# Shaping a minibinder against a heptose phosphate guanylyltransferase

The surface covered by the binder was a patch of helices and neighboring loops, where lysines lay among polar and hydrophobic side chains. It belonged to D-glycero-alpha-D-manno-heptose 1-phosphate guanylyltransferase from Alphaproteobacteria, and a 76-residue minibinder met it mainly with three strands and a helix.

Target sequence: MVEKKKIDAFILAAGLGKRMEHLTDDIPKPLVKVNNKPLIEYSLEHLINFGIDNLVINLHYKSKQLKSYLNMRSKILKKPVIKFSLEDEKLLDTGGGIAKGLKLISSNPFFILNSDTIRVDRKINVMNKMIEQWDPKLMDFLLLLFPLEKAKYYSSTGDFLIDQYNCVTRAKSNSSVQYIYTGLCLSSISNFEGLSGKTFSINKLWDESIKKKKLHGLIYSGDWLHVGTPEELIYAEKNLKK

Starting binder: MDELEKELKEALKEFKKKVKENGYKDLELPFKLKNGIEFSLVAFKVEEDAILFYIQSPSDEDAEELYEKVEKFKDE

The predicted pose of the binder on its target:
Amino acid sequence: MVEKKKIDAFILAAGLGKRMEHLTDDIPKPLVKVNNKPLIEYSLEHLINFGIDNLVINLHYKSKQLKSYLNMRSKILKKPVIKFSLEDEKLLDTGGGIAKGLKLISSNPFFILNSDTIRVDRKINVMNKMIEQWDPKLMDFLLLLFPLEKAKYYSSTGDFLIDQYNCVTRAKSNSSVQYIYTGLCLSSISNFEGLSGKTFSINKLWDESIKKKKLHGLIYSGDWLHVGTPEELIYAEKNLKK
Amino acid sequence: MDELEKELKEALKEFKKKVKENGYKDLELPFKLKNGIEFSLVAFKVEEDAILFYIQSPSDEDAEELYEKVEKFKDE
């Protein structure tokens, strides 16, 4: 039997986030339900569909309910194998969280996912396209980007521009076509080496990569939904019915 | 301890019965123990032939305690 090299993934779930003032108050955001399915399950299904075997999830030490849910889930669904990076009382931010958990990642590159977004592929799992486009000679990161104009009820602006060579830069104002980071990227391990113990946003690493012209992007053609407000939740539920 | 576990076992039994009556579809029902712990039991169909039962609580500490007790029931 021939075994393919597998790509690992890292889900960012250490934020306590704000709580919804409803019957499900104090429910960790990754467990908030969209059409009766916990939000994190959409990311997990996307990873399973791609074939991720090993998954690291960073957790705030107060995220006991999320950890317990994932442990119970693992008794029923054997893949992916989930490893936790438990963060202390010190806030590490997105970049610091990945750097701390990096020792649990054994592939290069690896995927990084936010826990509050939903991606619905059309024909092919977009993660396959991202692997196909990955070239460590050209890029430090490959961001999956979504056109701002298509992001109904998204409560923020687009952060990025992309050129004809797929190089990404920051949008500054009312630029023509702006893009949103979808919460899915590929990264080299080397981007985080030596940074364990530091507190920083992954945006710092992206800005450094922009200066070197090594932040690349892929425009997502599927459906993308951010779930960060009650309005965004309602919109997501309507649009996941097709 | 024994009293709390007895109440939790009865809640799980009632919930599983209602899930069966609901045709093994997604279901969420609230529960409250005599000591004041509030939680919901949730049934979620993860695959065509698999349903996950899990606990939600406004208290992360309460949820952890309830999960630990549920682990004991599975060994019986």

None of these binders was made or assayed; all structures and outcomes were computed. Each mutant was built on the working design, the best up to that point. Residues below are the binder's unless labeled as the target's.

## The strands and the loop before the second helix

The first mutant combined E to Y at position 28 with P to Y at position 58. E28, on the first strand, had formed a salt bridge with target K33, and loop residue P58 had grazed target D26. Predicted binding was much weaker than in the working design. No reliable pose emerged, so the cause stayed unclear.

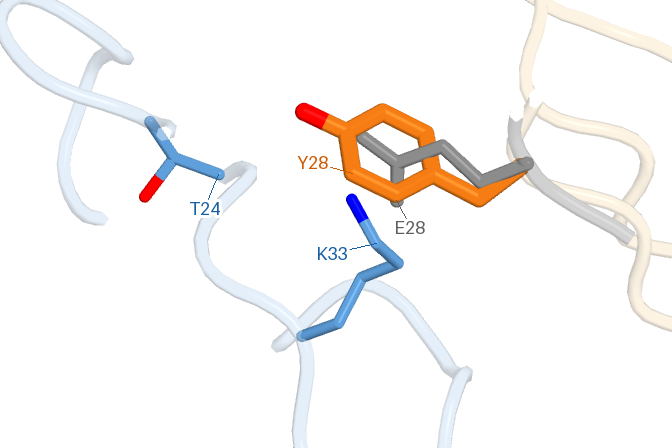
E to Y at position 28, overlaid on the earlier pose, with the old side chain gray, the new one orange, and target T24 and K33 blue. The close-ups each come from a single predicted structure, whose polar contacts are dashed; the description keeps to bonds found in a majority of the models.

P to R at position 58 came with E to Y at position 71, a helix site that had paired with target K75. For predicted binding, this was neither a gain nor a loss, and it was not kept. R58 hydrogen-bonded to the backbone of target T24, while Y71 only brushed the target. The lost salt bridge was perhaps dispensable, or compensated.

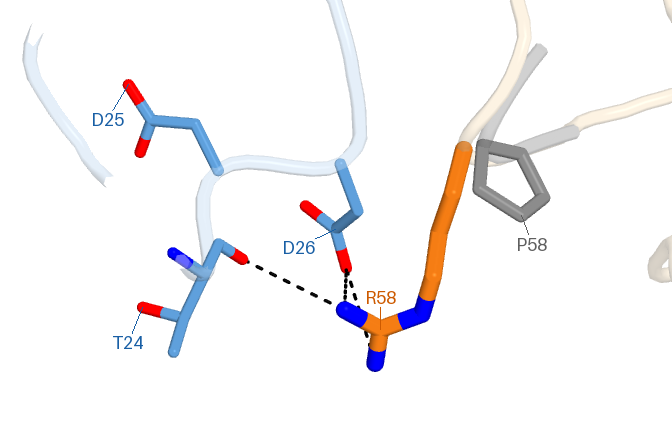
P to R at position 58, beside target T24, D25 and D26.

On the third strand, L to A at position 52 accompanied Q to T at position 56. L52 had nestled against target Y69, M72, R73 and I76, and Q56 had hydrogen-bonded to target K33. This mutant seemed, by prediction, to bind far less strongly. It could not be placed confidently, plausibly because shorter side chains gave up those contacts.

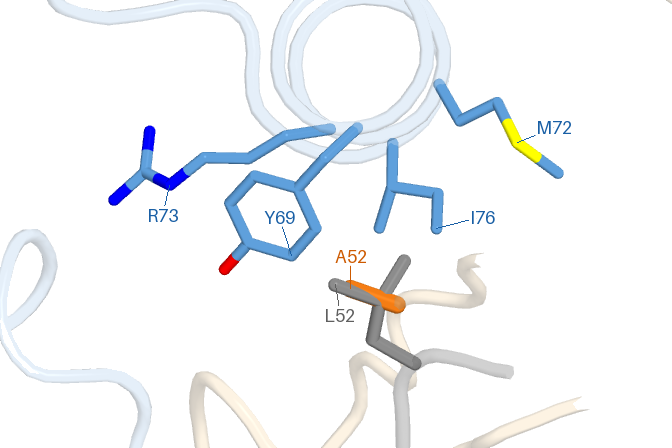
L to A at position 52, with target Y69, M72, R73 and I76.

## The second helix and its surroundings

Next came D to E at position 60 and K to L at position 74. D60 had hydrogen-bonded to the backbone of target K64 and Q65, while K74, in the terminal loop, had skimmed target K75. The modeled complex suggested much tighter binding, and this became the working design. In a shifted pose, E60 made little contact, L74 lay against target K75 and I76, and F53 met target M72 and I76. Added hydrophobic contact probably outweighed the lost polar bonds, though neither substitution was tried alone.

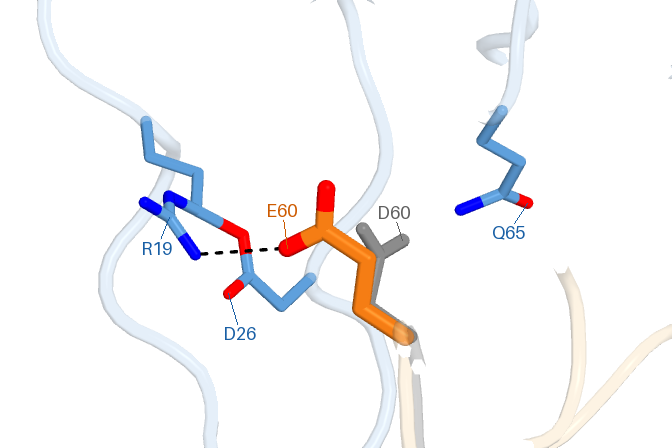
D to E at position 60 near target R19, D26 and Q65, with the old binder overlaid on the new pose.

A to K at position 50 was paired with P to K at position 58. A50 had grazed target L77, and P58 by now lacked any lasting contact. With both made, the binder was expected to grip more tightly, and both were kept. The lysines only brushed target L77 and D26, respectively, so the contacts did not explain the gain.

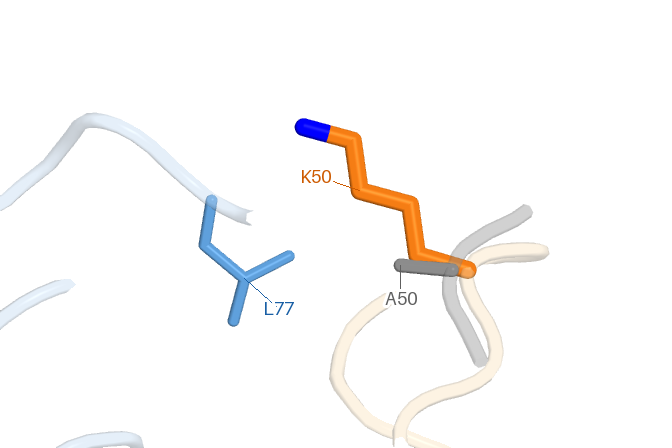
A to K at position 50, beside target L77.

D to E at position 26 joined S to N at position 40. D26 had lightly touched target N36, while S40 had no steady partner. Computed binding was weaker than in the working design. E26 settled against target N36 and N40 stayed unengaged. E60 lost contact with target D26, but E28 regained its salt bridge, leaving no clear cause.

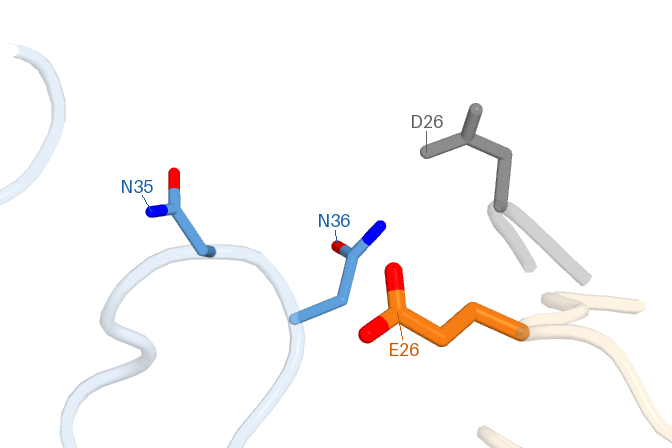
D to E at position 26 near target N35 and N36, with the old binder overlaid on the new pose.

F to A at position 53 came with S to I at position 57. F53 had rested on target M72, and S57 had no stable contact. In predicted binding, this was a large step backward. No dependable pose was found; losing the ring against the methionine was one plausible cause.

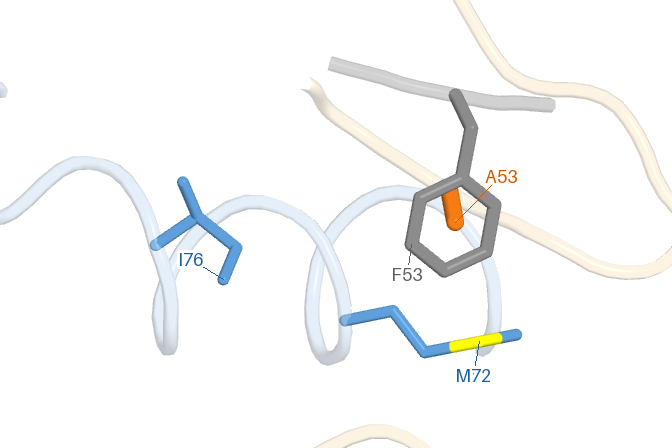
F to A at position 53, with target M72 and I76.

D to E at position 26, near target N36, returned alongside E to S at position 71, which had leaned on target K75. The mutant appeared in the model to bind about as strongly and was set aside. S71 still met target K75, again suggesting that glutamate was optional there. E26 made only glancing contacts and evidently was not always costly.

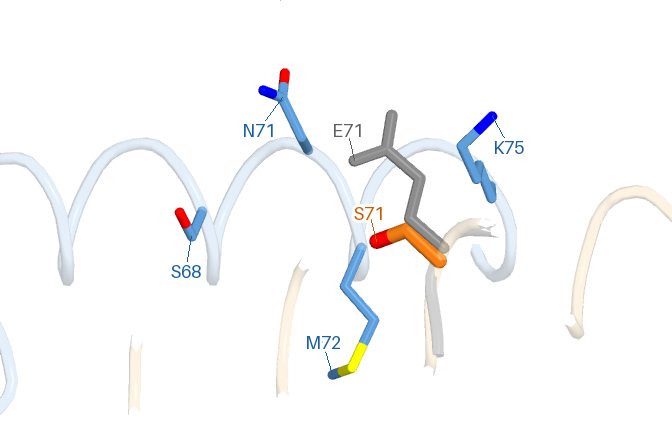
E to S at position 71, with target S68, N71, M72 and K75.

Within the helix, E to K at position 64 accompanied E to P at position 71. E64 had lain against target K64 and hydrogen-bonded to the backbone of target Q65; E71 had touched target K75. So edited, the binder was predicted to bind far less strongly. The new lysine sat near target K64, and P71 met target M72. Charge repulsion and proline's disruption of helices were both likely penalties.

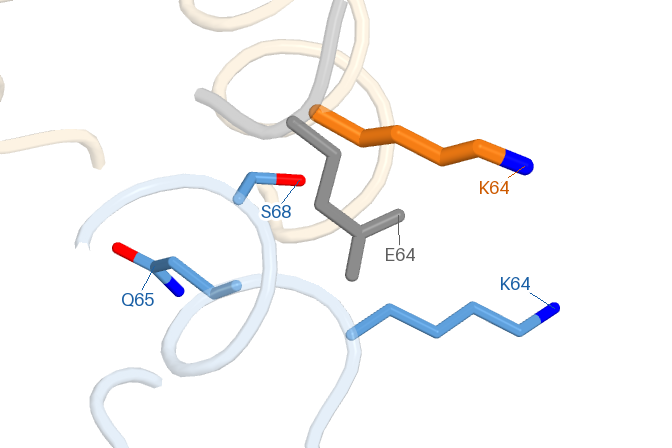
E to K at position 64, with target K64, Q65 and S68.

E to N at position 60 was combined with L to I at position 74. E60 had rested on target D26, and L74 on target K75 and I76. The modeled complex pointed to tighter binding, and this became the working design. N60 hydrogen-bonded to target Q65, and I74 retained leucine's partners. K45 gained a salt bridge to target E45, while K50 and F53 reached target I76. The benefit may have been spread across these contacts.

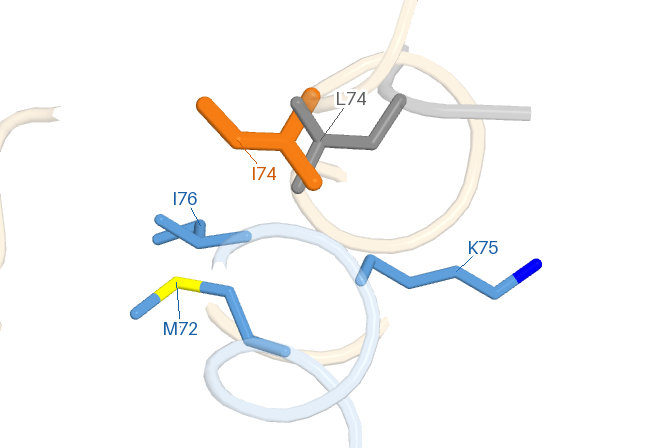
L to I at position 74, with target M72, K75 and I76.

Another mutant carried E to Q at position 64 and E to K at position 68. E64 had engaged target K64 and Q65, while E68 had skimmed target S68. Its predicted hold was much weaker than the working design's. Its placement was uncertain, but a more positive helix plausibly suited this lysine-rich surface poorly.

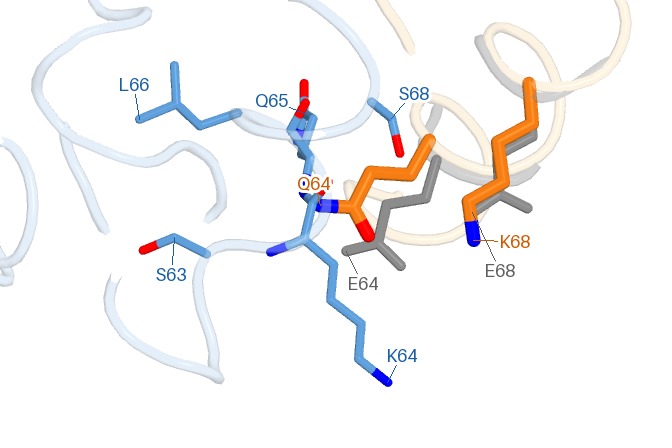
E to Q at position 64 and E to K at position 68, overlaid on the earlier pose near target K64, Q65 and S68.

## The terminal loop and the aromatic contacts

I to E at position 74 came with D to W at position 75. I74 had covered target K75 and I76, and D75 had formed a salt bridge with target K78. For computed binding, this was a major setback. The pose moved, and neither new residue held a contact, suggesting that the loop had lost its anchors.

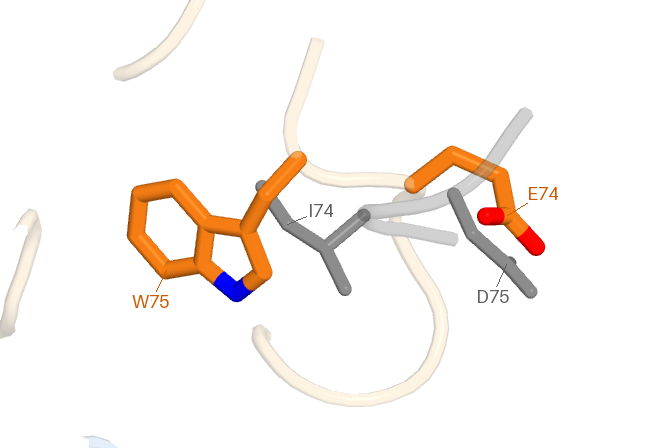
I to E at position 74 and D to W at position 75, with the old binder overlaid on the new pose.

F to I at position 53 joined D to E at position 75. F53 had spanned target M72 and I76, while D75 had paired with target K78. The model indicated that this mutant bound far less strongly. In an altered pose, I53 merely grazed target M72 and E75 had no steady partner. Shape and length apparently mattered beyond hydrophobicity or charge.

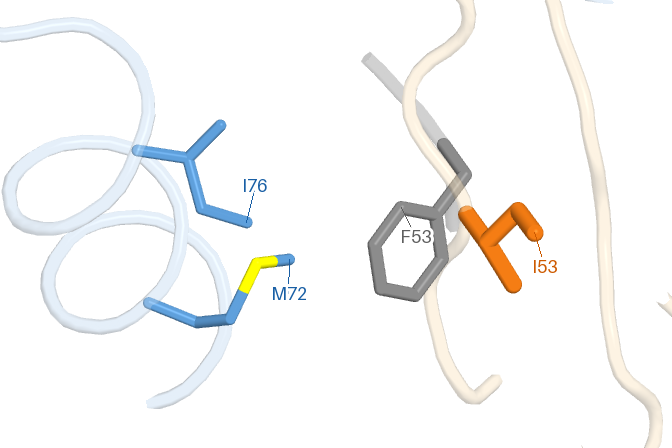
F to I at position 53, with target M72 and I76.

F to L at position 44 accompanied E to T at position 64. F44, on the second strand, had pressed against target K37, P38 and E41, and E64 against target K64 and Q65. With these substitutions, the binder was expected to bind much less strongly. It shifted, with L44 retaining only target P38 and T64 scarcely reaching target K64. Either smaller side chain could have been responsible.

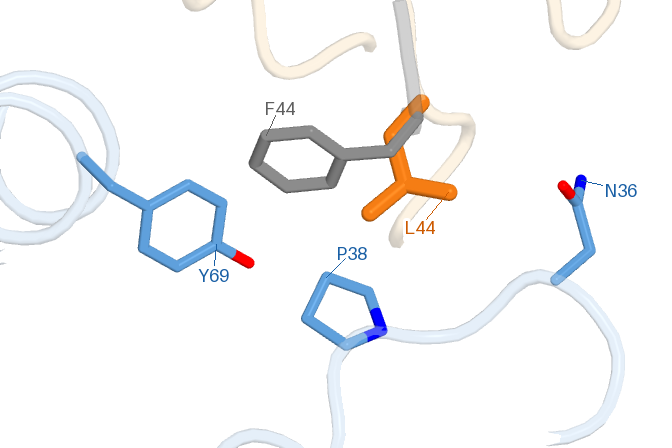
F to L at position 44 near target N36, P38 and Y69, with the old binder overlaid on the new pose.

F to K at position 44, the site against target P38, was paired with Y to F at position 67. Helix residue Y67 had lain across target Q65, S68, Y69 and M72. The modeled complex suggested much looser binding. The binder moved, K44 only brushed target N36, and F67 contacted target K64, Q65 and S68. Losing the ring at 44, the hydroxyl at 67, or both probably unseated it.

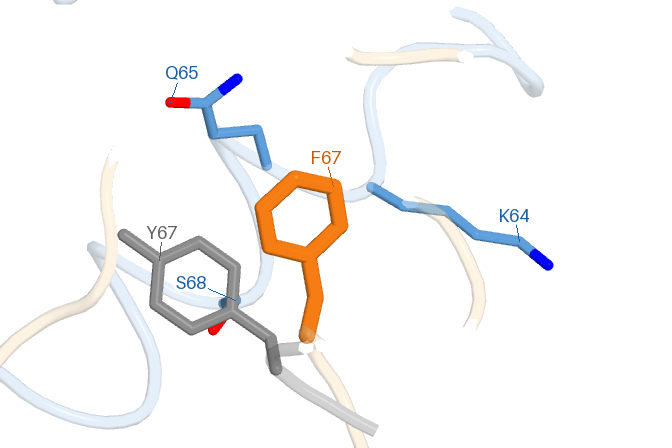
Y to F at position 67 near target K64, Q65 and S68, with the old binder overlaid on the new pose.

E to S at position 68 came with I to M at position 74. E68 had grazed target S68, and I74 had rested on target K75 and I76. Once these were made, the predicted grip was far looser. The serine had no steady contact, M74 additionally reached target M72, and D75 switched its salt bridge from target K78 to target K75. That rearrangement or the lost negative charge may have outweighed the added contact.

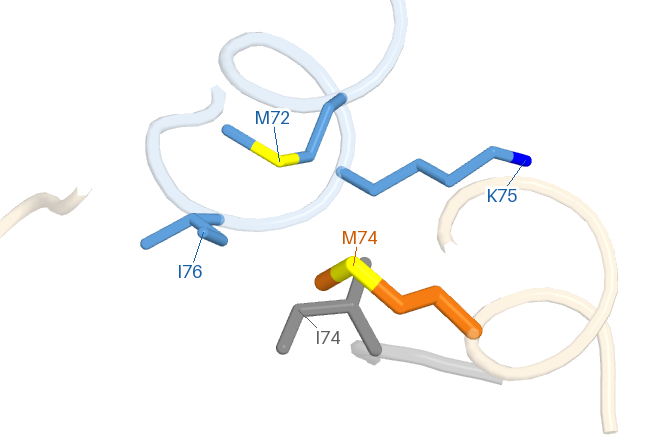
I to M at position 74, with target M72, K75 and I76.

N to T at position 60 joined D to F at position 75. N60 had hydrogen-bonded to target Q65, and D75 had paired with target K78. Computed binding was much weaker than in the working design. F75 reached target M72, K75 and I76, but the pose shifted and T60 disengaged. The new hydrophobic contact apparently could not replace the polar ones.

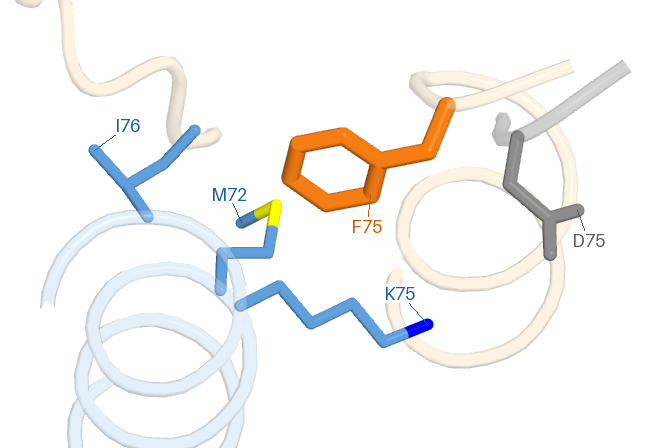
D to F at position 75 near target M72, K75 and I76, with the old binder overlaid on the new pose.

K to G at position 45 accompanied Y to M at position 67. K45 had paired with target E45, and Y67 had covered target Q65, S68, Y69 and M72. In predicted binding, this was a long step backward. No trustworthy pose resulted; the missing salt bridge, a more flexible strand or the absent ring could each have contributed.

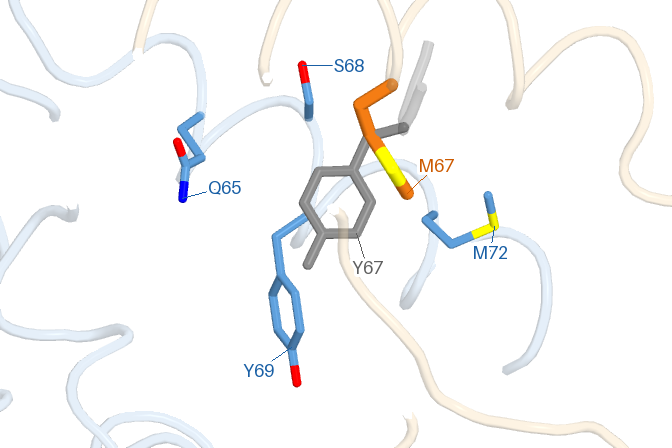
Y to M at position 67, with target Q65, S68, Y69 and M72.

## The whole interface

The best design carried K50, K58, N60 and I74. It had a confidently modeled interface and was predicted to bind far better than the start.

Final binder: MDELEKELKEALKEFKKKVKENGYKDLELPFKLKNGIEFSLVAFKVEEDKILFYIQSKSNEDAEELYEKVEKFIDE

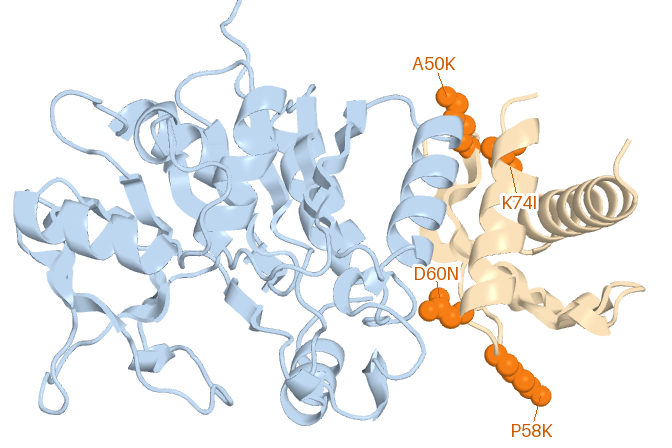
The final complex, with the target pale blue, the binder pale orange, and side chains that differ from the start as orange spheres.

The predictions favored a hydrophobic center, with L52, F53, V70 and a branched aliphatic residue at 74 covering target M72, I76 and L77. They also favored aromatics alongside it: F44 and Y54 at target P38, and Y67 along the target helix. Around these lay polar partners, with N60 at target Q65, E64 beside target K64, K45 opposite target E45, and D75 opposite target K78.

Because substitutions came in pairs, lessons about single positions remained inferences. Positions 58 and 71 accepted some variety. The predictions argued against shrinking the hydrophobic anchors, replacing the aromatics at 44, 53 or 67, enlarging residue 75, putting proline in the second helix, or removing the negative charges at 64 and 68.